A proline in a loop beside a sheet of strands marks this site on LolB, the lipoprotein insertase outer membrane protein of an unclassified Acidovorax. The binder is an 86-residue minibinder. All structures and binding outcomes here come from a predictive model, not from measurement.

Target: MSPWNRRALCQAGLYALSSVWLVGCAQPQSRSAHTPSTGPWSGRIHLRVDDPDAPRSFAALFDLQGSADNGRLELSTPLGTLLARLQWSVGEASIETAQERRSAATLSALLREVTGEALPIDALFDWLSGVPTLAGGWQADLQQLDEGRLSATRTQPPPAAMLRILLNP

Starting binder: NKIKELVKKIKEYGVDDIPYEDEGGIGSLFFSLISAAEPYILKKAKEKDSESLKKLKDYYQEALVNYADGDNEDALYYLEKFIEAL

Computed backbone of the complex, before any changes:
Amino acid sequence: MSPWNRRALCQAGLYALSSVWLVGCAQPQSRSAHTPSTGPWSGRIHLRVDDPDAPRSFAALFDLQGSADNGRLELSTPLGTLLARLQWSVGEASIETAQERRSAATLSALLREVTGEALPIDALFDWLSGVPTLAGGWQADLQQLDEGRLSATRTQPPPAAMLRILLNP
Amino acid sequence: NKIKELVKKIKEYGVDDIPYEDEGGIGSLFFSLISAAEPYILKKAKEKDSESLKKLKDYYQEALVNYADGDNEDALYYLEKFIEAL
């Protein structure tokens, strides 16, 4: 049941995502224009979920490195206290906090647990590289990326969500 | 400026070593403020003053969210409210 539902949702959002990837793939000789950077990136992250029944917000410092298939994300407070360290590779993801260290099959589940929503990590690497890939209802605004500001919103499916990133200079 | 005003207020609570390179930066205020607030938080916890503790937690959280958004004016406002609630 879950696989067919997610496939149907992917098909419903097909037009924007396919176009971006096809354009990216059509220019492989321009690797630097369409090859996402591996970082590192650091800065501030704010994720807000406008669920009328359970509104939630997550804010932290972050350090991100790697790619959608192999990378790490460290989240901390401004005090320097570790909130979570996530690491992933194909078919494997792990989380480390002050209380535990464990593995999971999907990074999305671990991200939802820590930040309250599954961040679209695949798209995030594209967005940080200046490519406004559409993913899972998320749409990025990259107009201020040169100034170290990135925002993205999801209005469908509900609940609505907002992501803001402020990169360190 | 406002950051220097808040640094002075925090120092009145006995915090002397606020990082110099962050003196004009909002991020250093979060660290310094918790240092200043610790004895007051412990006192409120001992007194079972859950209403005051919730107020402090809420102000700190609002400051953090605005800081992460780059909304400096609002972040500083909530940091000041936190200090006033000590």
């Amino acid at each position: 049941m879950s696989p067919w539902n997610r496939r149907a949702l992917c098909q419903a959002g097909l037009y924007a995502l396919s176009s971006v990837w096809l354009v990216g793939c059509a220019q492989p000789q321009s690797r630097s224009a369409h090859t996402p950077s591996t970082g590192p990136w650091s800065g501030r992250i704010h994720l807000r979920v406008d669920d009328p029944d359970a509104p939630r917000s997550f804010a932290a410092l972050f350090d991100l490195q790697g790619s959608a298939d192999n990378g790490r994300l460290e989240l901390s407070t401004p005090l320097g206290t570790l909130l979570a360290r996530l690491q992933w590779s194909v078919g494997e993801a792990s989380i480390e906090t002050a209380q535990e260290r464990r593995s999971a099959a999907t990074l999305s589940a671990l991200l939802r647990e820590v930040t309250g929503e599954a961040l679209p990590i695949d798209a995030l690497f594209d967005w940080l590289s200046g490519v406004p890939t559409l993913a899972g209802g998320w749409q990025a605004d990259l107009q201020q990326l040169d100034e170290g500001r990135l925002s993205a919103t999801r209005t469908q499916p509900p609940p609505a969500a907002m992501l803001r990133i402020l990169l360190n200079p | 400026n406002k950051i220097k005003e808040l640094v002075k207020k925090i120092k009145e609570y006995g915090v002397d070593d606020i990082p110099y390179e962050d003196e004009g930066g909002i991020g250093s205020l979060f660290f310094s403020l918790i240092s200043a607030a610790e004895p007051y938080i412990l006192k409120k916890a001992k007194e079972k003053d859950s209403e005051s503790l919730k107020k402090l937690k809420d102000y700190y959280q609002e400051a953090l969210v605005n800081y992460a958004d780059g909304d400096n004016e609002d972040a500083l406002y909530y940091l000041e409210k936190f200090i006033e609630a000590l």

Initially, the binder's helix 2 meets the target's Pro78 and Leu79 loop, while helix 3 reaches Pro78 and the strand residues Arg44, His46, Ala59 and Arg164. Every substitution is in the binder and is compared with the parent, the best design so far.

## Variant 1

Problem: What does Asp71→Thr do in the loop after helix 3?

Solution: It ranks lower, and the model cannot place the binder confidently. Asp71 has no steady target contact, so the interface does not explain the loss.

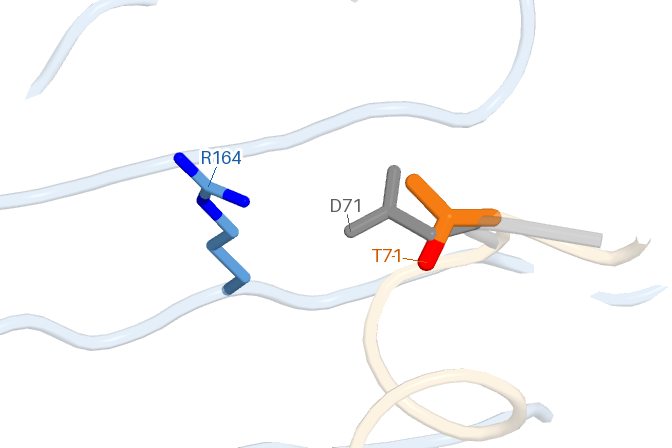
Asp71→Thr near the target's Arg164, with old side chains gray, new ones orange and target residues blue. Here and below, any dashes link polar atoms that lie close in one sampled model; some don't hold up in repeat predictions, and the text doesn't count them.

## Variant 2

Problem: How does Phe30→Ser/Ile34→Asn/Tyr67→Phe fare?

Solution: It is predicted to be harmful. In the parent, Phe30 and Tyr67 touch the target's Pro78, and Ile34 grazes its Leu79. No reliable pose remains. Polar replacements may weaken this nonpolar patch, but no substitution is isolated.

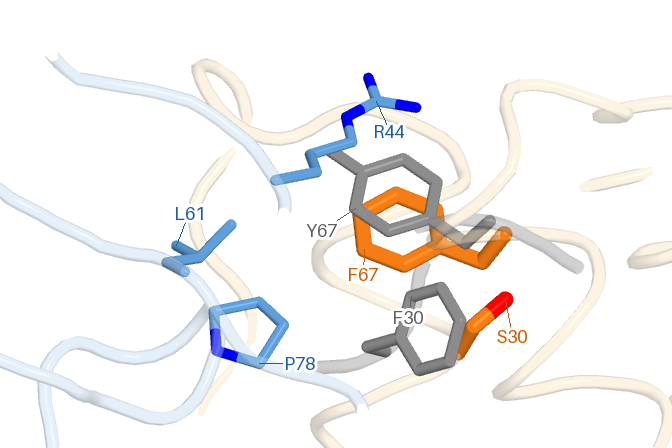
Tyr67→Phe and Phe30→Ser with the target's Arg44, Leu61 and Pro78.

## Variant 3

Problem: What follows from Leu64→Ala in helix 3?

Solution: A weaker binder is expected, with no dependable placement. Leu64 lies against the target's Ala59 and Pro78, and alanine is probably too short to bridge them.

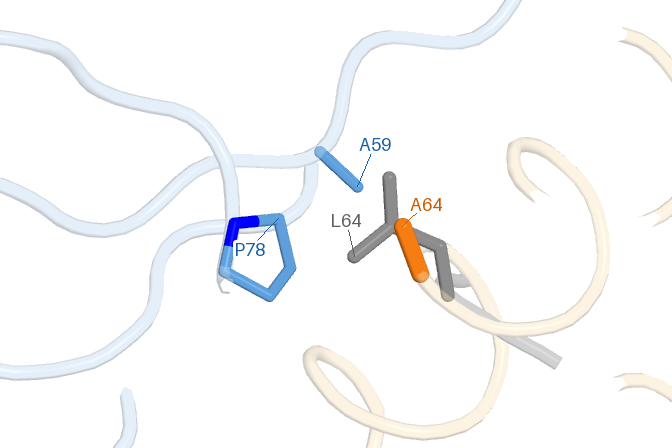
Leu64→Ala with the target's Ala59 and Pro78.

## Variant 4

Problem: How does Phe30→Tyr/Leu64→Tyr/Val65→Met compare?

Solution: It ranks lower, and its pose is uncertain. The original residues cover the target's Pro78, Ala59 and His46. All three replacements are larger, so crowding is plausible.

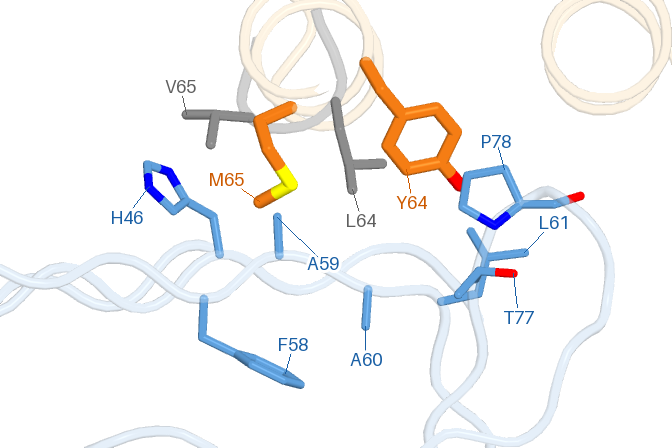
Leu64→Tyr and Val65→Met with the target's His46, Ala59 and Pro78.

## Variant 5

Problem: What is the effect of Phe31→Leu/Asp69→Arg/Asp71→Gly?

Solution: By the model, it is less likely to bind, and no clear pose emerges. Phe31 rests on the target's Leu79, while Asp69 hydrogen-bonds to its His46 and forms a salt bridge with its Arg164. Arginine would bring like charges together, although the other substitutions may also contribute.

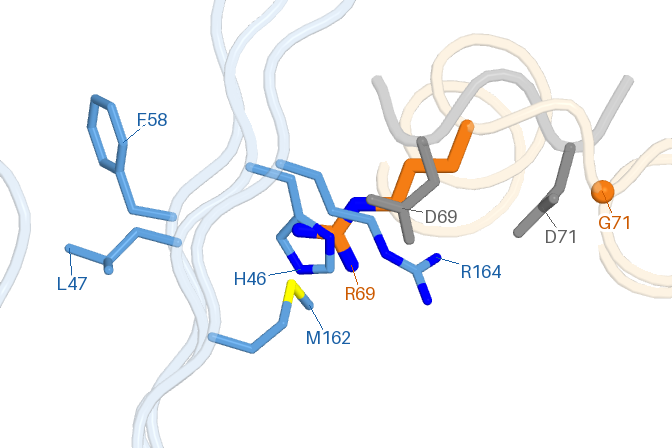
Asp69→Arg and Asp71→Gly with the target's His46 and Arg164.

## Variant 6

Problem: What does Gly70→Ile do just beyond helix 3?

Solution: It is predicted to be harmful. Gly70 only brushes the target's Arg44 and Leu166, and the variant has no trustworthy pose. There may be little room for a side chain, or the loop may need glycine's backbone freedom.

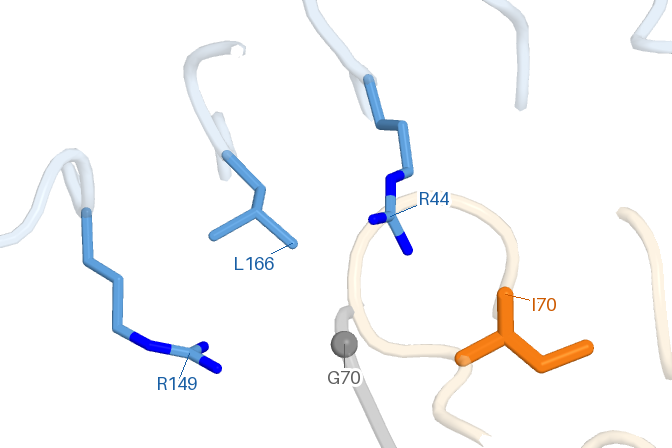
Gly70→Ile with the target's Arg44, Arg149 and Leu166.

## Variant 7

Problem: And Gly70→Arg?

Solution: This also ranks lower, with placement in doubt. Arginine adds positive charge near the target's Arg44, but since uncharged isoleucine loses too, space or backbone shape is the simpler inference.

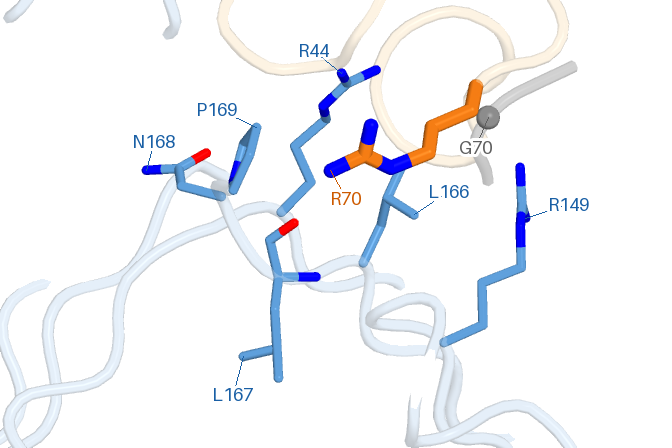
Gly70→Arg with the target's Arg44, Arg149 and Leu166.

## Variant 8

Problem: How does Leu64→Ile fare?

Solution: It is expected to be a weaker binder, and the model settles on no pose. Isoleucine matches leucine's size but branches nearer the backbone. Taken with the alanine result, this suggests that both reach and shape matter against the target's Ala59 and Pro78.

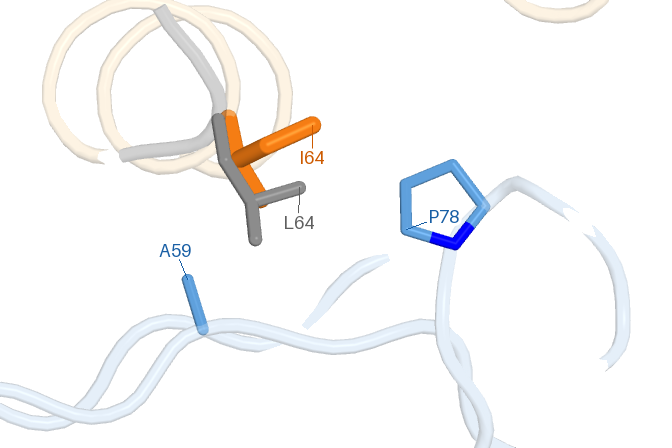
Leu64→Ile with the target's Ala59 and Pro78.

## Variant 9

Problem: What comes of Phe31→Trp/Ile34→Phe/Leu64→Tyr?

Solution: It ranks lower and cannot be positioned reliably. Larger rings may crowd the target's Leu79, which Phe31 and Ile34 face, but losing Leu64 could be enough by itself.

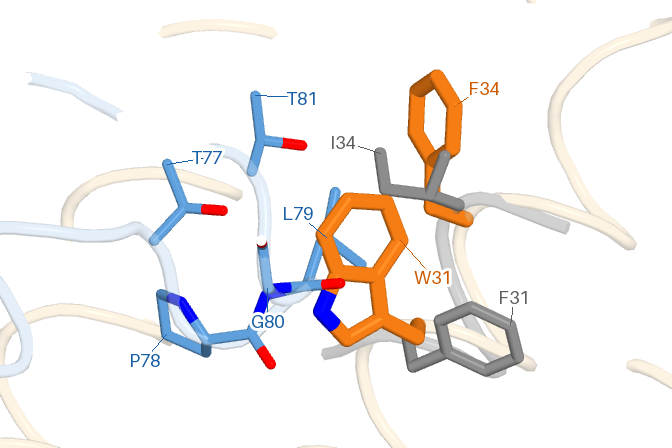
Phe31→Trp and Ile34→Phe with the target's Pro78 and Leu79.

## Variant 10

Problem: What does Ser32→Asp do in helix 2?

Solution: The model finds it less likely to bind and offers no firm pose. Ser32 makes no lasting contact with the target, so the cause is unclear.

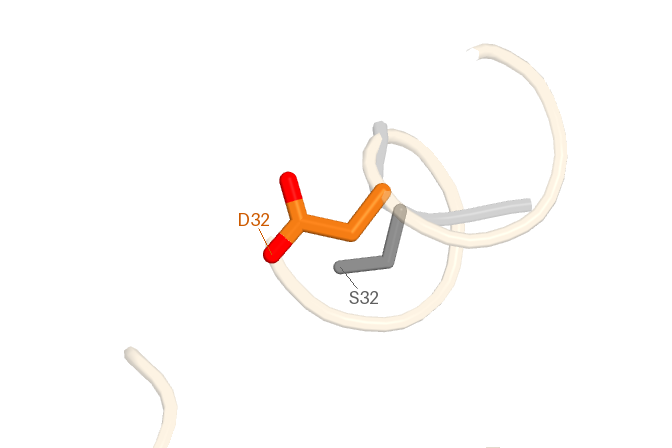
Ser32→Asp, with no target residue close enough to draw.

## Variant 11

Problem: How does Phe30→Met/Leu64→Met/Val65→Leu compare?

Solution: It is predicted to be harmful, leaving the complex poorly defined. The side chains facing the target's Pro78, Ala59 and His46 stay nonpolar, so hydrophobicity alone seems insufficient.

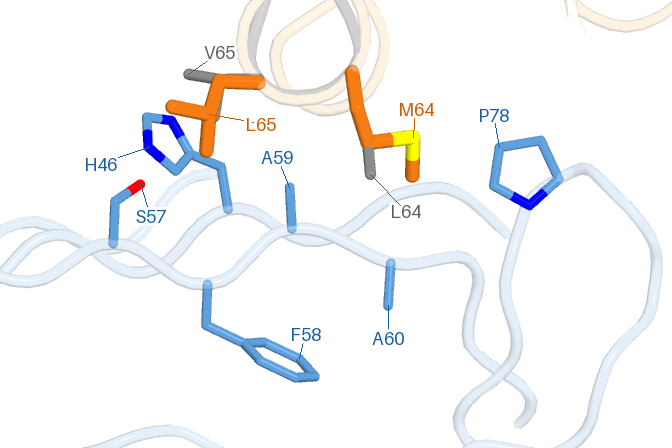
Leu64→Met and Val65→Leu with the target's His46, Ala59 and Pro78.

## Variant 12

Problem: What follows from Val65→Ile/Tyr67→Gln/Ala68→Gly?

Solution: It ranks lower, without a credible pose. The parent's Val65 touches the target's His46, Tyr67 its Arg44 and Pro78, and Ala68 its Ala59. Losing the ring could cost contact area, and glycine could loosen the helix.

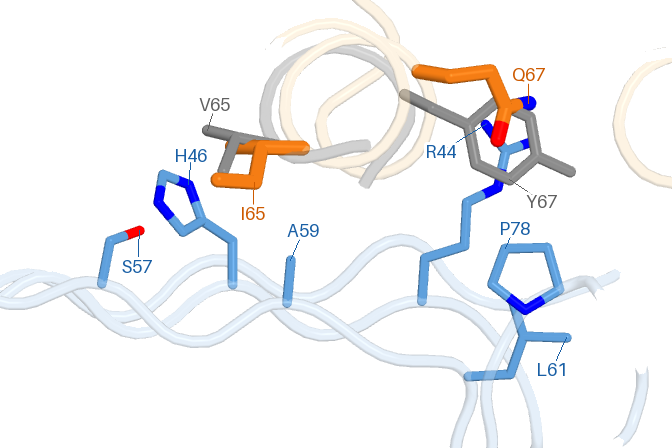
Tyr67→Gln and Val65→Ile with the target's Arg44, His46 and Pro78.

## Variant 13

Problem: What does Tyr67→Trp do in helix 3?

Solution: It ranks far higher and becomes the parent. Tryptophan keeps tyrosine's backbone hydrogen bond to the target's Arg44 and its contacts with Arg44 and Pro78, and also reaches the target's Ala60 and Leu61. The broader ring probably fills this largely nonpolar surface better. The pose shifts, and the binder's Gln61 gains a hydrogen bond to the target's Ser57.

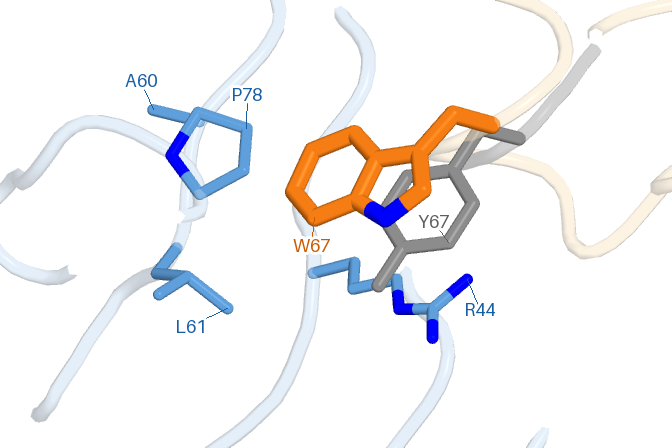
Tyr67→Trp with the target's Arg44, Ala60, Leu61 and Pro78.

## Variant 14

Problem: How does Leu64→Phe/Val65→Asn/Asp69→Pro fare?

Solution: A much weaker binder is expected, and the pose becomes unreliable. The parent's Asp69 binds the target's His46 and Arg164 and now makes a backbone hydrogen bond to its Arg149. Proline removes the charge and may distort the helix end. The residues facing the target's Ala59, Pro78 and His46 change too, so the blame cannot be assigned.

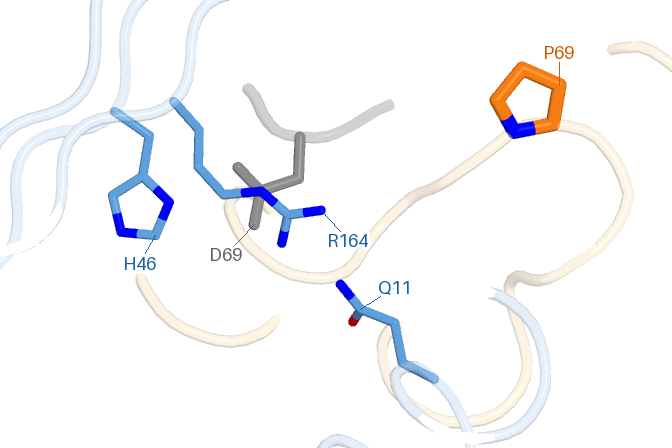
Asp69→Pro with the target's His46 and Arg164.

## Variant 15

Problem: What does Val65→Asn do alone?

Solution: It is predicted to be helpful and is carried forward. Like valine, asparagine lies against the target's His46, but its amide adds a hydrogen bond to Ser57, which may explain the gain. As the pose shifts, the binder's Gln61 loses its bond to Ser57 and Leu64 loses contact with the target's Ala59. The previous loss therefore probably involves Leu64→Phe, Asp69→Pro or both.

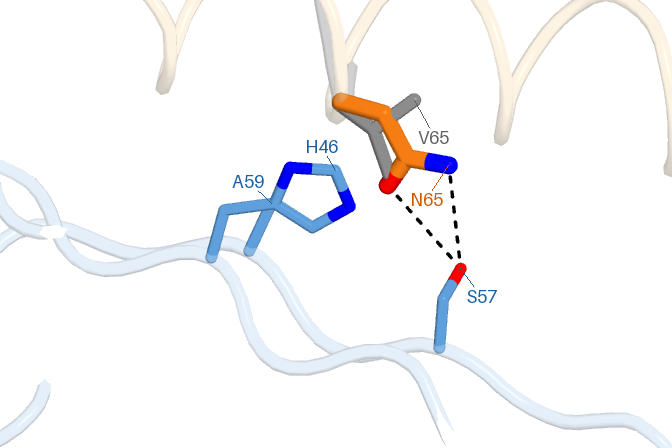
Val65→Asn with the target's His46, Ser57 and Ala59.

## Variant 16

Problem: What comes of Phe30→Leu/Phe31→Lys/Pro39→Ala in helix 2?

Solution: It is more likely to bind, by the model, and becomes the parent. Position 30 has no steady target contact before or after. Lys31 retains phenylalanine's contact with the target's Pro78 but not Leu79, which Ala39, unlike the proline, just reaches.

The pose moves: the binder's Ile34 meets Pro78, while Ser35 hydrogen-bonds to the Pro78 backbone and touches Leu79. Trp67 loses the target's Ala60. Removing proline may regularize the helix, but the credit belongs to the set.

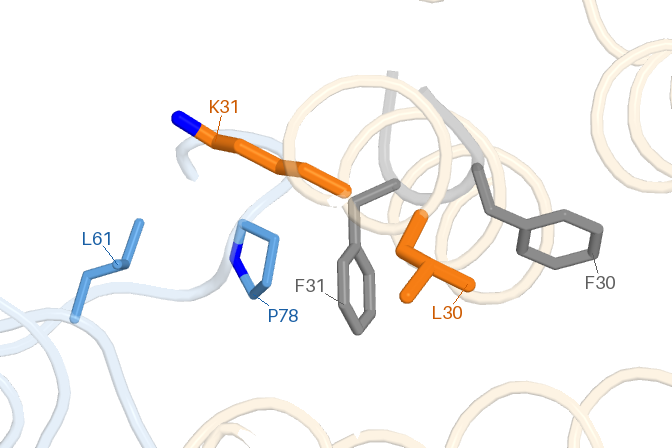
Phe31→Lys and Phe30→Leu with the target's Leu61 and Pro78.

## Variant 17

Problem: What is the effect of Ser35→Ala in helix 2?

Solution: It is predicted to be harmless, ranking about level, and the parent stays. Alanine gives up the hydrogen bond but nestles against the target's Pro78 and Leu79, and the binder's Ala39 settles onto Leu79. Closer nonpolar contact may offset the lost bond.

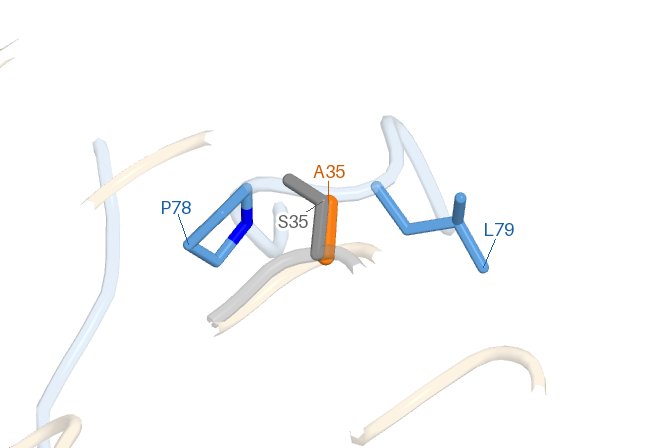
Ser35→Ala with the target's Pro78 and Leu79.

## Variant 18

Problem: How does Ser35→Ala/Leu64→Ser/Ala68→Lys compare?

Solution: It ranks far lower, with no convincing pose. Ser35→Ala is neutral alone, which points to the other two. Serine probably cannot cover the target's Ala59 and Pro78, both touched by Leu64 in this parent. Ala68 skims the target's Arg44, Ile45, His46, Ala59 and Leu166, a space that may be too tight for lysine.

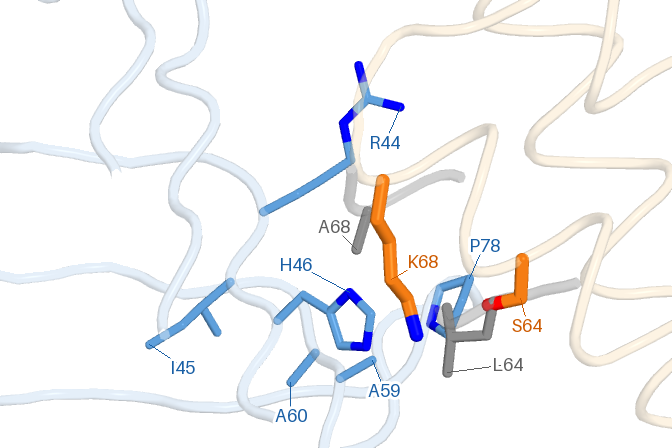
Ala68→Lys and Leu64→Ser with the target's Arg44, His46, Ala59 and Pro78.

## What this target wants

The best design is variant 16, which carries Phe30→Leu/Phe31→Lys/Pro39→Ala/Val65→Asn/Tyr67→Trp. It ranks far above the start, and its predicted interface is confident.

Final binder: NKIKELVKKIKEYGVDDIPYEDEGGIGSLLKSLISAAEAYILKKAKEKDSESLKKLKDYYQEALNNWADGDNEDALYYLEKFIEAL

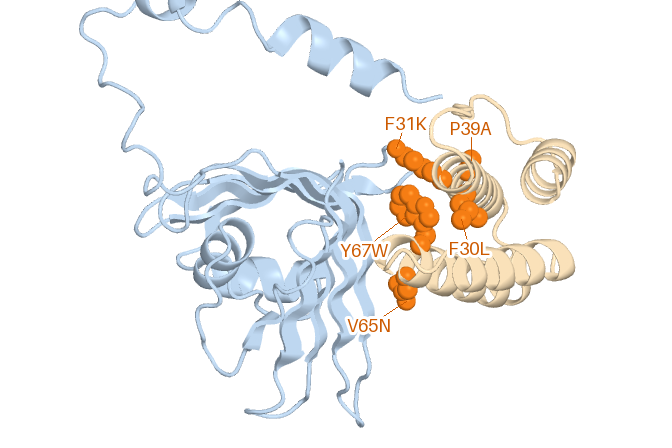
The final complex, with the target pale blue, the binder pale orange and side chains that differ from the start as orange spheres.

On binder helix 3, the predictions favor tryptophan at 67 against the target's Arg44, Leu61 and Pro78, and leucine at 64 across its Ala59 and Pro78. The polar part of the site suits asparagine at 65, bonded to the target's Ser57, and aspartate at 69, engaging its His46, Arg149 and Arg164.

On helix 2, Lys31 and Ile34 cover the target's Pro78, and a small residue at 35, serine or alanine, fits beside the target's loop. The binder's Glu38, never varied, hydrogen-bonds to the target's Thr77 and Thr81.

The predictions disfavor replacing the binder's Leu64 or putting bulk at Gly70. Changes to Ala68 and Asp69 also look risky, though they are tested only in combinations. Even residues without steady contacts can matter, as Ser32→Asp and Asp71→Thr show in the starting design.